Substitutions in an antibody Fv against a Pseudidiomarina CdiI-domain protein

A phenylalanine, its greasy ring set on a helix among charged neighbours, was the most distinctive residue of this site. The target was a CdiI immunity protein domain-containing protein from Pseudidiomarina, possibly just one domain of it. All structures and binding effects here came from model predictions, and experiments might tell another story.

Target sequence: MTESTNEEQYERLWLRISRAFFKSDPMNTGCQENECFDEYERIADAATHYVLEGSSEAQAVRQALEDSFGDWVTDDNVAAVMDYLRA

Starting Fv: VH: QVQLQESGPGLVKPSETLSVTCTVSGGSITDSDFGWGWIRQPPGKGLEWIGSIDFREKPHYNPSLKSRVTISVDTSKNQFSLKLSSVTAADTAVYYCARMPNPWELYKPLDNEDDGEHWGQGTLVTVSS VL: DIQMTQSPSTLSASVGDSVTITCRASQSIYSLLAWYQQKPGKAPKLLIYKASNLLSGVPSRFSGSGSGTEFTLTISSLQPDDFATYYCQQSFRRLLTFGQGTKLEIK

Predicted structure:
């Protein structure tokens, strides 16, 4: 496989995961004026890397959410993302 | 089909708040496939993205403007608005509103105007005493 | 955020020429780059999305290529209607950024 194939794999996976986070908003995050942060893009980067390193998509999503939200992450939060990711 | 129209004052005094509203017709601002953005262009200069807001009313702002920008939505009027506080002459620009497809929608061919992005015609806002 | 650098800032050419405009990203944006054309007094128009996909109705003399950090817009056999300012814009991150623009002028 070439390096361009790896970049194509990352792009496709990142878009799928980003869409799933965006559509589900599993942590029901808000953006306040002047404190707005695109948290799910950063979390999707992490999840994408976990998948490419060998994690299942569900494990990657969970770990990426836990990296940012810790013990607040529930099975329902992960399931909400996975519903969009499987679709 | 989809049309975007900016409205607001053409003149704002320094230190005051610039306010522009975009009215969307022929499409819904609650469409989750698009973002709703503000872009400005000082006379003779390039394009600068100010910020965007999604269907859940969650904004994303240009970091260089973030402390002064508020973007909001009025879903009942199918409008979204820009407020830029503490303006100076450097904020004089044509202000555009735009509908932009989210990145994952770019996997589909953009075959007609309803699939892609649309810009308003722009409105000049001058900051002057 | 992701910086987009266009070159050249100004390009002079004649009808019938072929020209190339380059856009460089400060980090990989994969293929998620758009090209816009803007004429004086008008809003920008999208020409190319996802680096190389022509929007419907855009003449085939326009082509885009690149991925990662280096992208090009090529206009073959320039027509009078092509003299305008061109912008690249990354669509990888929601914190959108435009290149500074390239003004294509008639020689």

HC and LC mark the binder's heavy and light chains, each numbered sequentially rather than by an antibody scheme. At the start, HC Asp54, Phe55, Arg56 and Trp104 surrounded that phenylalanine, target Phe22. The light chain reached target Trp14 and the acidic Glu11, Glu41 and Asp45.

1. HC Gly35→Ser changed a CDR-H1 residue that made no lasting contact with the target. The variant ranked better than the start and became the working design. Serine did not engage the target either, but HC Glu105 gained salt bridges to target Arg19 and Lys23, and the LC Ser31 backbone bonded to target Glu11, while HC Asp54 and Phe55 left target Phe22. Replacing a flexible glycine may have helped indirectly, by adjusting how the loops sat.

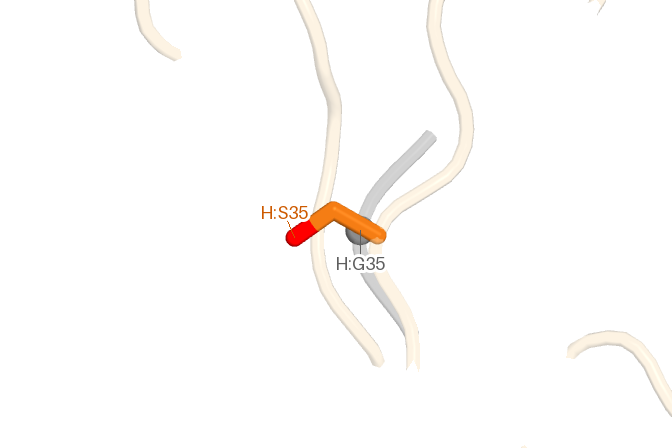
HC Gly35→Ser, with no target residue near enough to draw; close-ups show the old side chain in gray, the new in orange and target residues in blue. Here and below, any dashes link polar atoms that lie close in one sampled model; the discussion ignores those that don't recur across predictions.

2. HC Tyr107→Glu came with LC Leu55→Glu and LC Ser91→Gln. The CDR-H3 tyrosine had lain against target Leu15 and Arg19, whereas neither LC residue had a regular partner. Predicted binding was stronger, and all three were carried forward. HC Glu107 still touched target Leu15, though near the like charge of Glu11. HC Asp54 and Phe55 returned to target Phe22, HC Lys58 bonded to the backbone of target Thr29, and the HC Glu105 salt bridges disappeared. Better seating of CDR-H2 may have outweighed the electrostatic costs, but no single substitution could be credited.

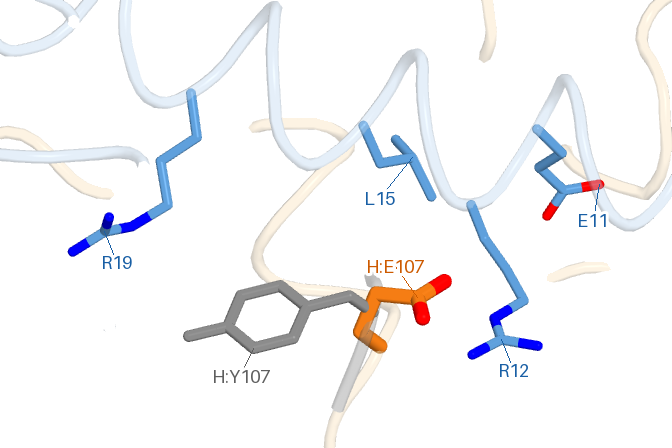
HC Tyr107→Glu with target Glu11, Arg12, Leu15 and Arg19.

3. HC Lys58→Leu replaced a CDR-H2 lysine that formed a salt bridge with target Asp25 and a hydrogen bond to the Thr29 backbone. The ranking hardly moved, and the working design kept lysine. Leucine rested on target Gly30 and Cys31 instead, so nonpolar packing apparently made up for the polar contacts.

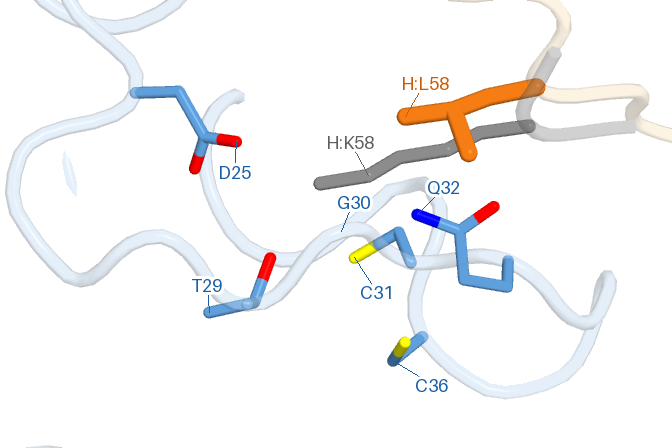
HC Lys58→Leu beside target Asp25, Thr29, Gly30 and Cys31.

4. HC Pro103→Tyr altered a CDR-H3 residue that only grazed target Leu15. This variant ranked far worse and was dropped. It could not be placed reliably on the target, leaving no contacts to interpret. Proline restricts the backbone and takes little room, so tyrosine may have disturbed the loop's shape or crowded the interface.

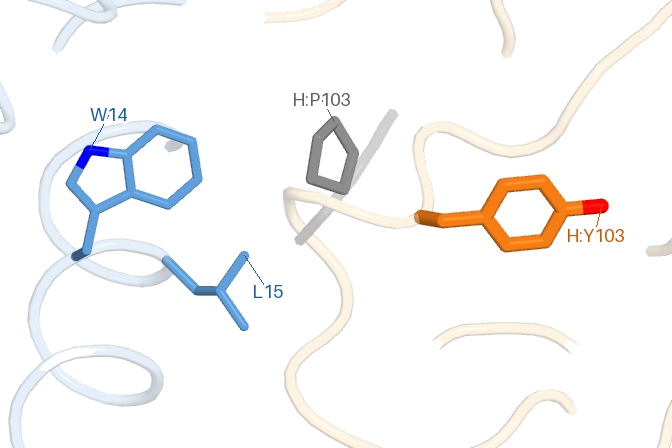
HC Pro103→Tyr laid onto the earlier design's pose, with target Trp14 and Leu15.

5. HC Asp54→Leu, HC Arg56→Thr and LC Ser31→Arg were made together. In CDR-H2, the aspartate had touched target Phe22, and the arginine had paired with target Asp25 and bonded to the Lys23 backbone. The CDR-L1 serine had hydrogen-bonded to target Glu11. Predicted binding was far weaker, and none was kept. The modelled arrangement was too uncertain to read. Losing the polar partners of target Asp25 and Glu11 was a plausible cause, though the substitutions could not be separated.

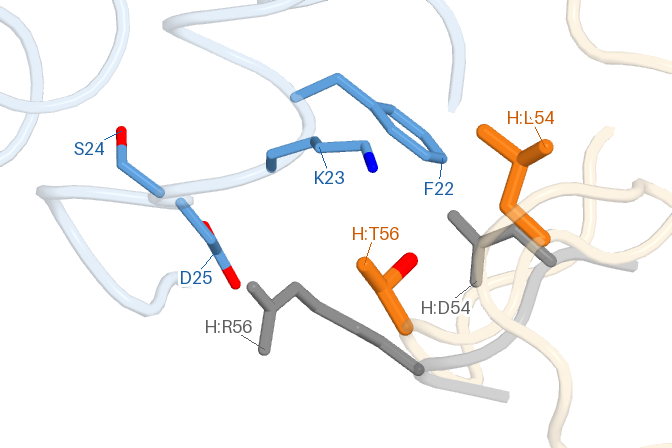
HC Arg56→Thr and HC Asp54→Leu overlaid on the earlier pose, with target Phe22, Lys23, Ser24 and Asp25.

6. HC Asn102→Leu was paired with LC Ile29→Val. The CDR-H3 asparagine had just brushed target Phe22, and the CDR-L1 isoleucine had no persistent target contact. The pair ranked better and entered the working design. Leucine now packed against target Phe22, while valine stayed out of contact. HC Pro103 also settled on target Trp14, HC Lys58 on target Gly30 and HC Pro59 on target Cys31. A hydrocarbon side chain suits a phenyl ring better than an amide does, making leucine the likelier contributor, although it was not tested alone.

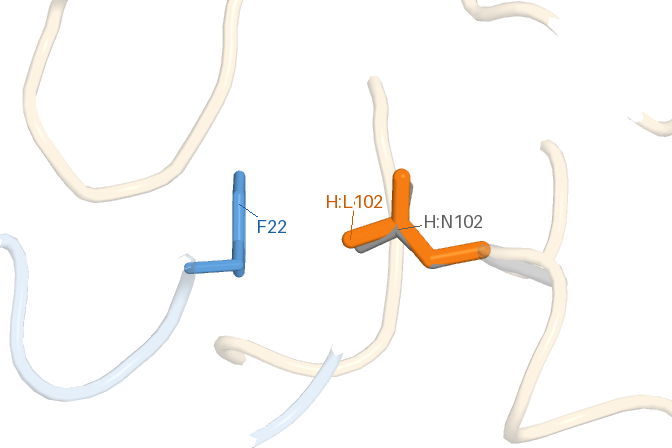
HC Asn102→Leu next to target Phe22.

7. HC Phe55→Leu changed a CDR-H2 ring lying against target Phe22, and LC Leu95→Trp a CDR-L3 residue with no regular target partner. Predicted binding weakened, so both were set aside. Neither new side chain held a target contact, and HC Pro59 left target Cys31. The smaller leucine probably could not reach target Phe22, though the bulky tryptophan may have acted indirectly.

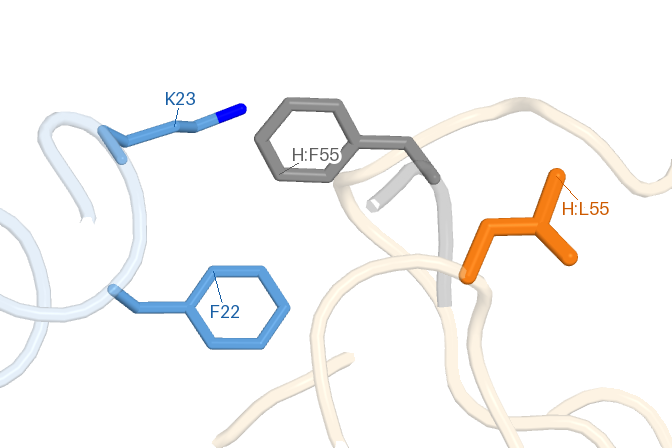
HC Phe55→Leu with target Phe22 and Lys23.

8. LC Tyr30→Ile replaced a CDR-L1 ring that spanned target Glu7, Tyr10 and Glu11. The variant ranked about level with the working design, which stayed as it was. Isoleucine retained target Tyr10 and Glu11, and LC Ser28 picked up a hydrogen bond to target Glu7, although LC Leu32 and HC Lys58 lost some packing. An aromatic ring seemed dispensable here.

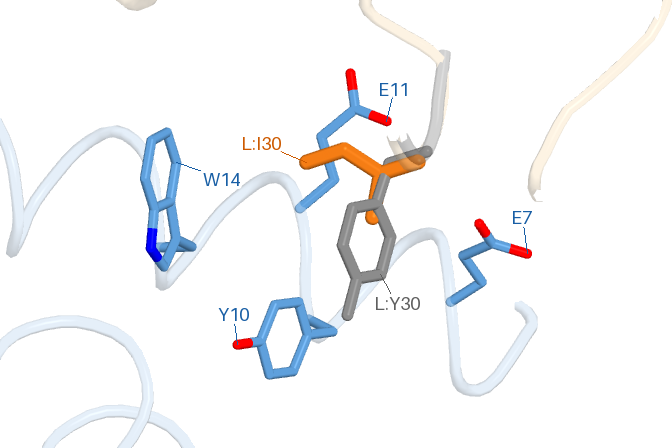
LC Tyr30→Ile among target Glu7, Tyr10, Glu11 and Trp14.

9. HC Asp54→Ile was combined with LC Ser28→Thr and LC Leu95→Asp. The aspartate had rested on target Phe22, the serine had skimmed target Glu7, and the leucine had no lasting contact. The combination ranked far worse and was discarded. The binder shifted, with isoleucine scarcely reaching target Phe22 and the LC positions no more engaged than before. HC Phe55 came off target Phe22, HC Ser32 lost its bond to target Lys23, and HC Glu57 approached the like-charged target Asp25. Either the branched isoleucine or the new CDR-L3 charge could have unsettled the fit.

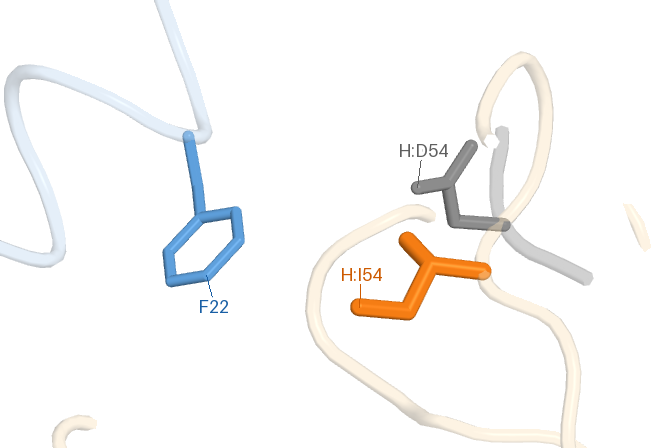
HC Asp54→Ile beside target Phe22.

10. HC Asp33→Ser, LC Tyr30→Trp and LC Phe92→Gly came as a set. The CDR-H1 aspartate had formed a salt bridge with target Lys23, the tyrosine had covered target Glu7, Tyr10 and Glu11, and the CDR-L3 phenylalanine had leaned on target Trp14. Binding was predicted to be much weaker, and the working design stood. Serine lost the bridge, and glycine hardly met target Trp14. The new tryptophan reached target Tyr10, Glu11 and Trp14, but apparently could not offset the missing charge pair and phenyl ring.

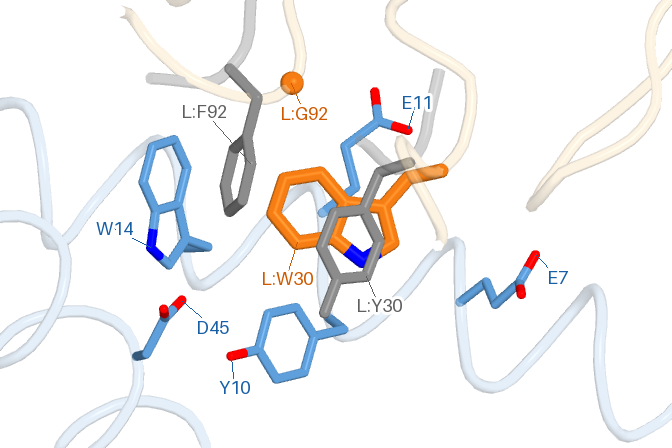
LC Tyr30→Trp and LC Phe92→Gly with target Glu7, Tyr10, Glu11, Trp14 and Asp45.

11. HC Pro103→Phe and LC Phe92→Leu changed residues lying against target Trp14, while LC Ser31→Asp changed a hydrogen-bond partner of target Glu11. The variant ranked far worse and was not retained. No dependable binding geometry emerged. The proline's replacement was suspect, as in variant 4, but aspartate could also have repelled target Glu11, and leucine may have covered target Trp14 less well.

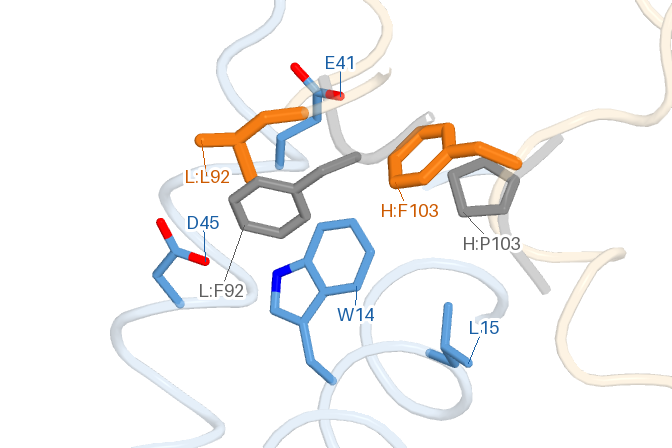
HC Pro103→Phe and LC Phe92→Leu superimposed on the earlier pose, with target Trp14, Leu15, Glu41 and Asp45.

12. HC Leu102→Asn, a reversion, accompanied LC Leu32→Ile and LC Arg93→Ile. The HC leucine had touched target Phe22 and the LC leucine target Glu11. The CDR-L3 arginine had lain along target Glu41 and paired with Asp45, close to the like charge of Arg42. Predicted binding fell sharply, and all three were left behind. HC Asn102 merely brushed target Phe22, and LC Ile93 only grazed target Glu41, with no bridge to Asp45. Those losses probably outweighed LC Ile32's added contact with target Trp14 and a salt bridge gained between LC Arg94 and target Glu41.

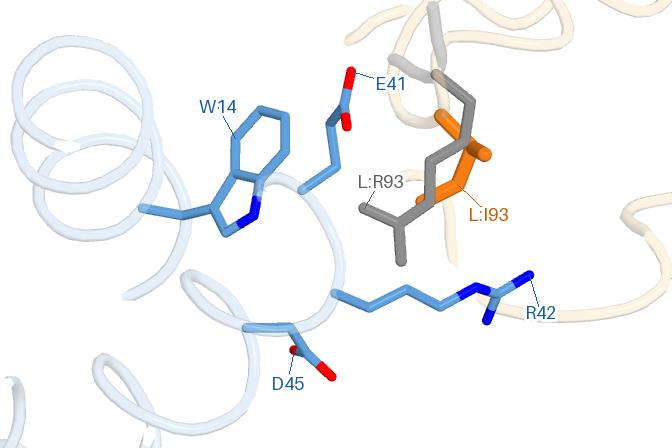
LC Arg93→Ile with target Trp14, Glu41, Arg42 and Asp45.

13. LC Arg94→Ser and LC Leu95→Pro altered adjacent CDR-L3 positions. The arginine had packed against target Glu41 and bonded to it through its own backbone, while the leucine had no regular partner. This pair ranked worse and was not adopted. Serine kept the backbone bond and added one from its side chain, but lost the packing, and proline stayed out of contact. HC Pro103 also left target Trp14. A long, positive side chain may suit this acidic patch better, or proline may have distorted the loop.

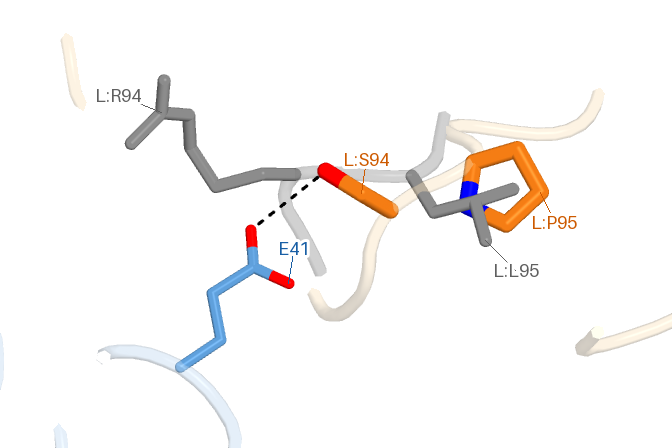
LC Arg94→Ser and LC Leu95→Pro near target Glu41, with the old binder laid onto the new pose.

14. HC Pro103→Lys, on its own, replaced the proline resting on target Trp14. Predicted binding was far weaker, so proline stayed. The complex could not be modelled with confidence. Since a flexible, charged side chain fared like the aromatic tyrosine, the likely common factor was loss of proline's compact shape or backbone constraint.

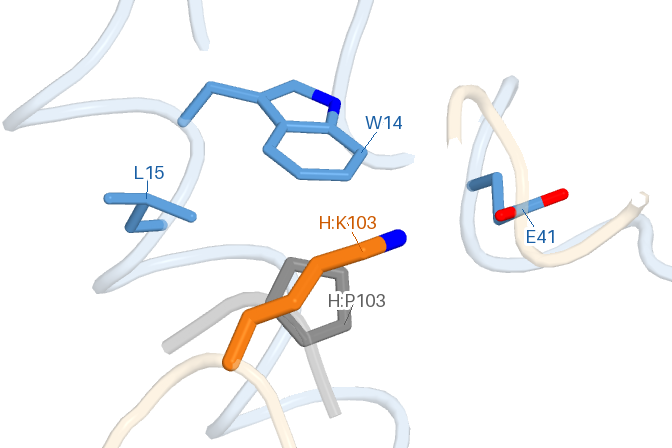
HC Pro103→Lys placed on the earlier pose, with target Trp14, Leu15 and Glu41.

15. HC Pro103→Met, HC Glu107→Trp and LC Arg94→Asn changed residues touching target Trp14, Leu15 and Glu41, respectively. The variant ranked far worse, leaving the working design unchanged. Its position on the target was unresolved. Losing the proline could have sufficed, so little could be learned about removing the negative charge near target Glu11.

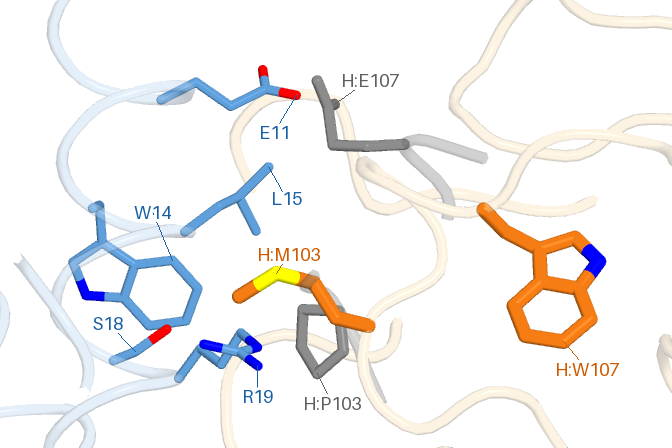
HC Pro103→Met and HC Glu107→Trp overlaid on the earlier pose, with target Glu11, Trp14, Leu15, Ser18 and Arg19.

16. LC Ser31→His and LC Arg94→Asn replaced hydrogen-bond partners of target Glu11 and Glu41, respectively. Predicted binding came out weaker, and neither was kept. Histidine preserved the bonds to target Glu11 and added packing, whereas asparagine held only the backbone bond to target Glu41. HC Lys58 and Pro59 lost packing along target Thr29 to Cys31, despite new hydrogen bonds from HC His60 and Tyr61. As in variant 13, losing the arginine may have mattered, but it was never replaced alone.

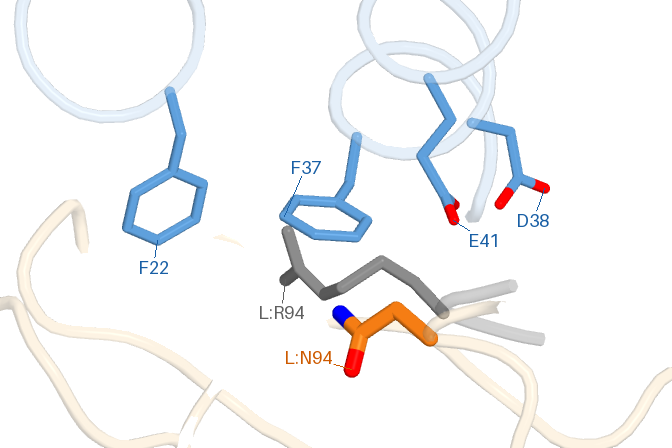
LC Arg94→Asn with target Phe22, Phe37, Asp38 and Glu41.

The best design overall was variant 6, carrying HC Gly35→Ser, Asn102→Leu and Tyr107→Glu with LC Ile29→Val, Leu55→Glu and Ser91→Gln. It ranked far better than the start, and its interface was predicted with confidence.

Final Fv: VH: QVQLQESGPGLVKPSETLSVTCTVSGGSITDSDFSWGWIRQPPGKGLEWIGSIDFREKPHYNPSLKSRVTISVDTSKNQFSLKLSSVTAADTAVYYCARMPLPWELEKPLDNEDDGEHWGQGTLVTVSS VL: DIQMTQSPSTLSASVGDSVTITCRASQSVYSLLAWYQQKPGKAPKLLIYKASNLESGVPSRFSGSGSGTEFTLTISSLQPDDFATYYCQQQFRRLLTFGQGTKLEIK

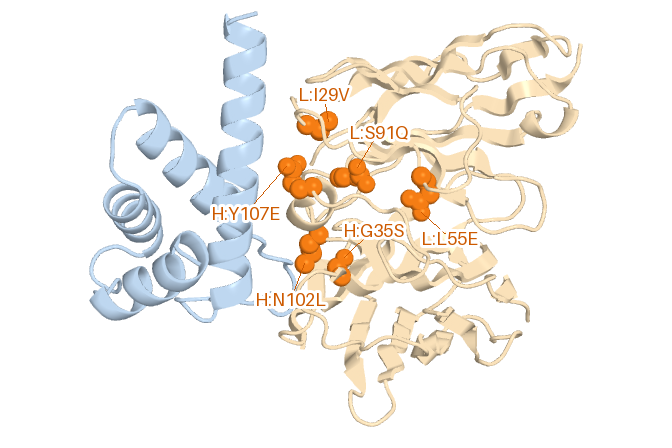
The whole final complex, with the target in pale blue, the binder in pale orange and side chains that differ from the start as orange spheres.

The predictions favored a binder that enclosed target Phe22 with hydrophobic side chains, here HC Phe55, Leu102 and Trp104, and met target Trp14 with HC Pro103 and the ring of LC Phe92. Around that core they favored complementary polar groups: HC Asp33 for target Lys23, HC Arg56 for target Asp25, LC Ser31 for target Glu11, and LC Arg93 and Arg94 for target Asp45 and Glu41. Most of these preferences were inferred from combined substitutions. HC position 58 tolerated leucine and LC position 30 isoleucine, without gain.

The clearest thing to avoid was a larger residue in place of HC Pro103. Variants that removed the salt bridges of HC Asp33, HC Arg56 or LC Arg93, shortened LC Arg94, or made HC Asp54 hydrophobic also ranked worse, though always alongside other substitutions.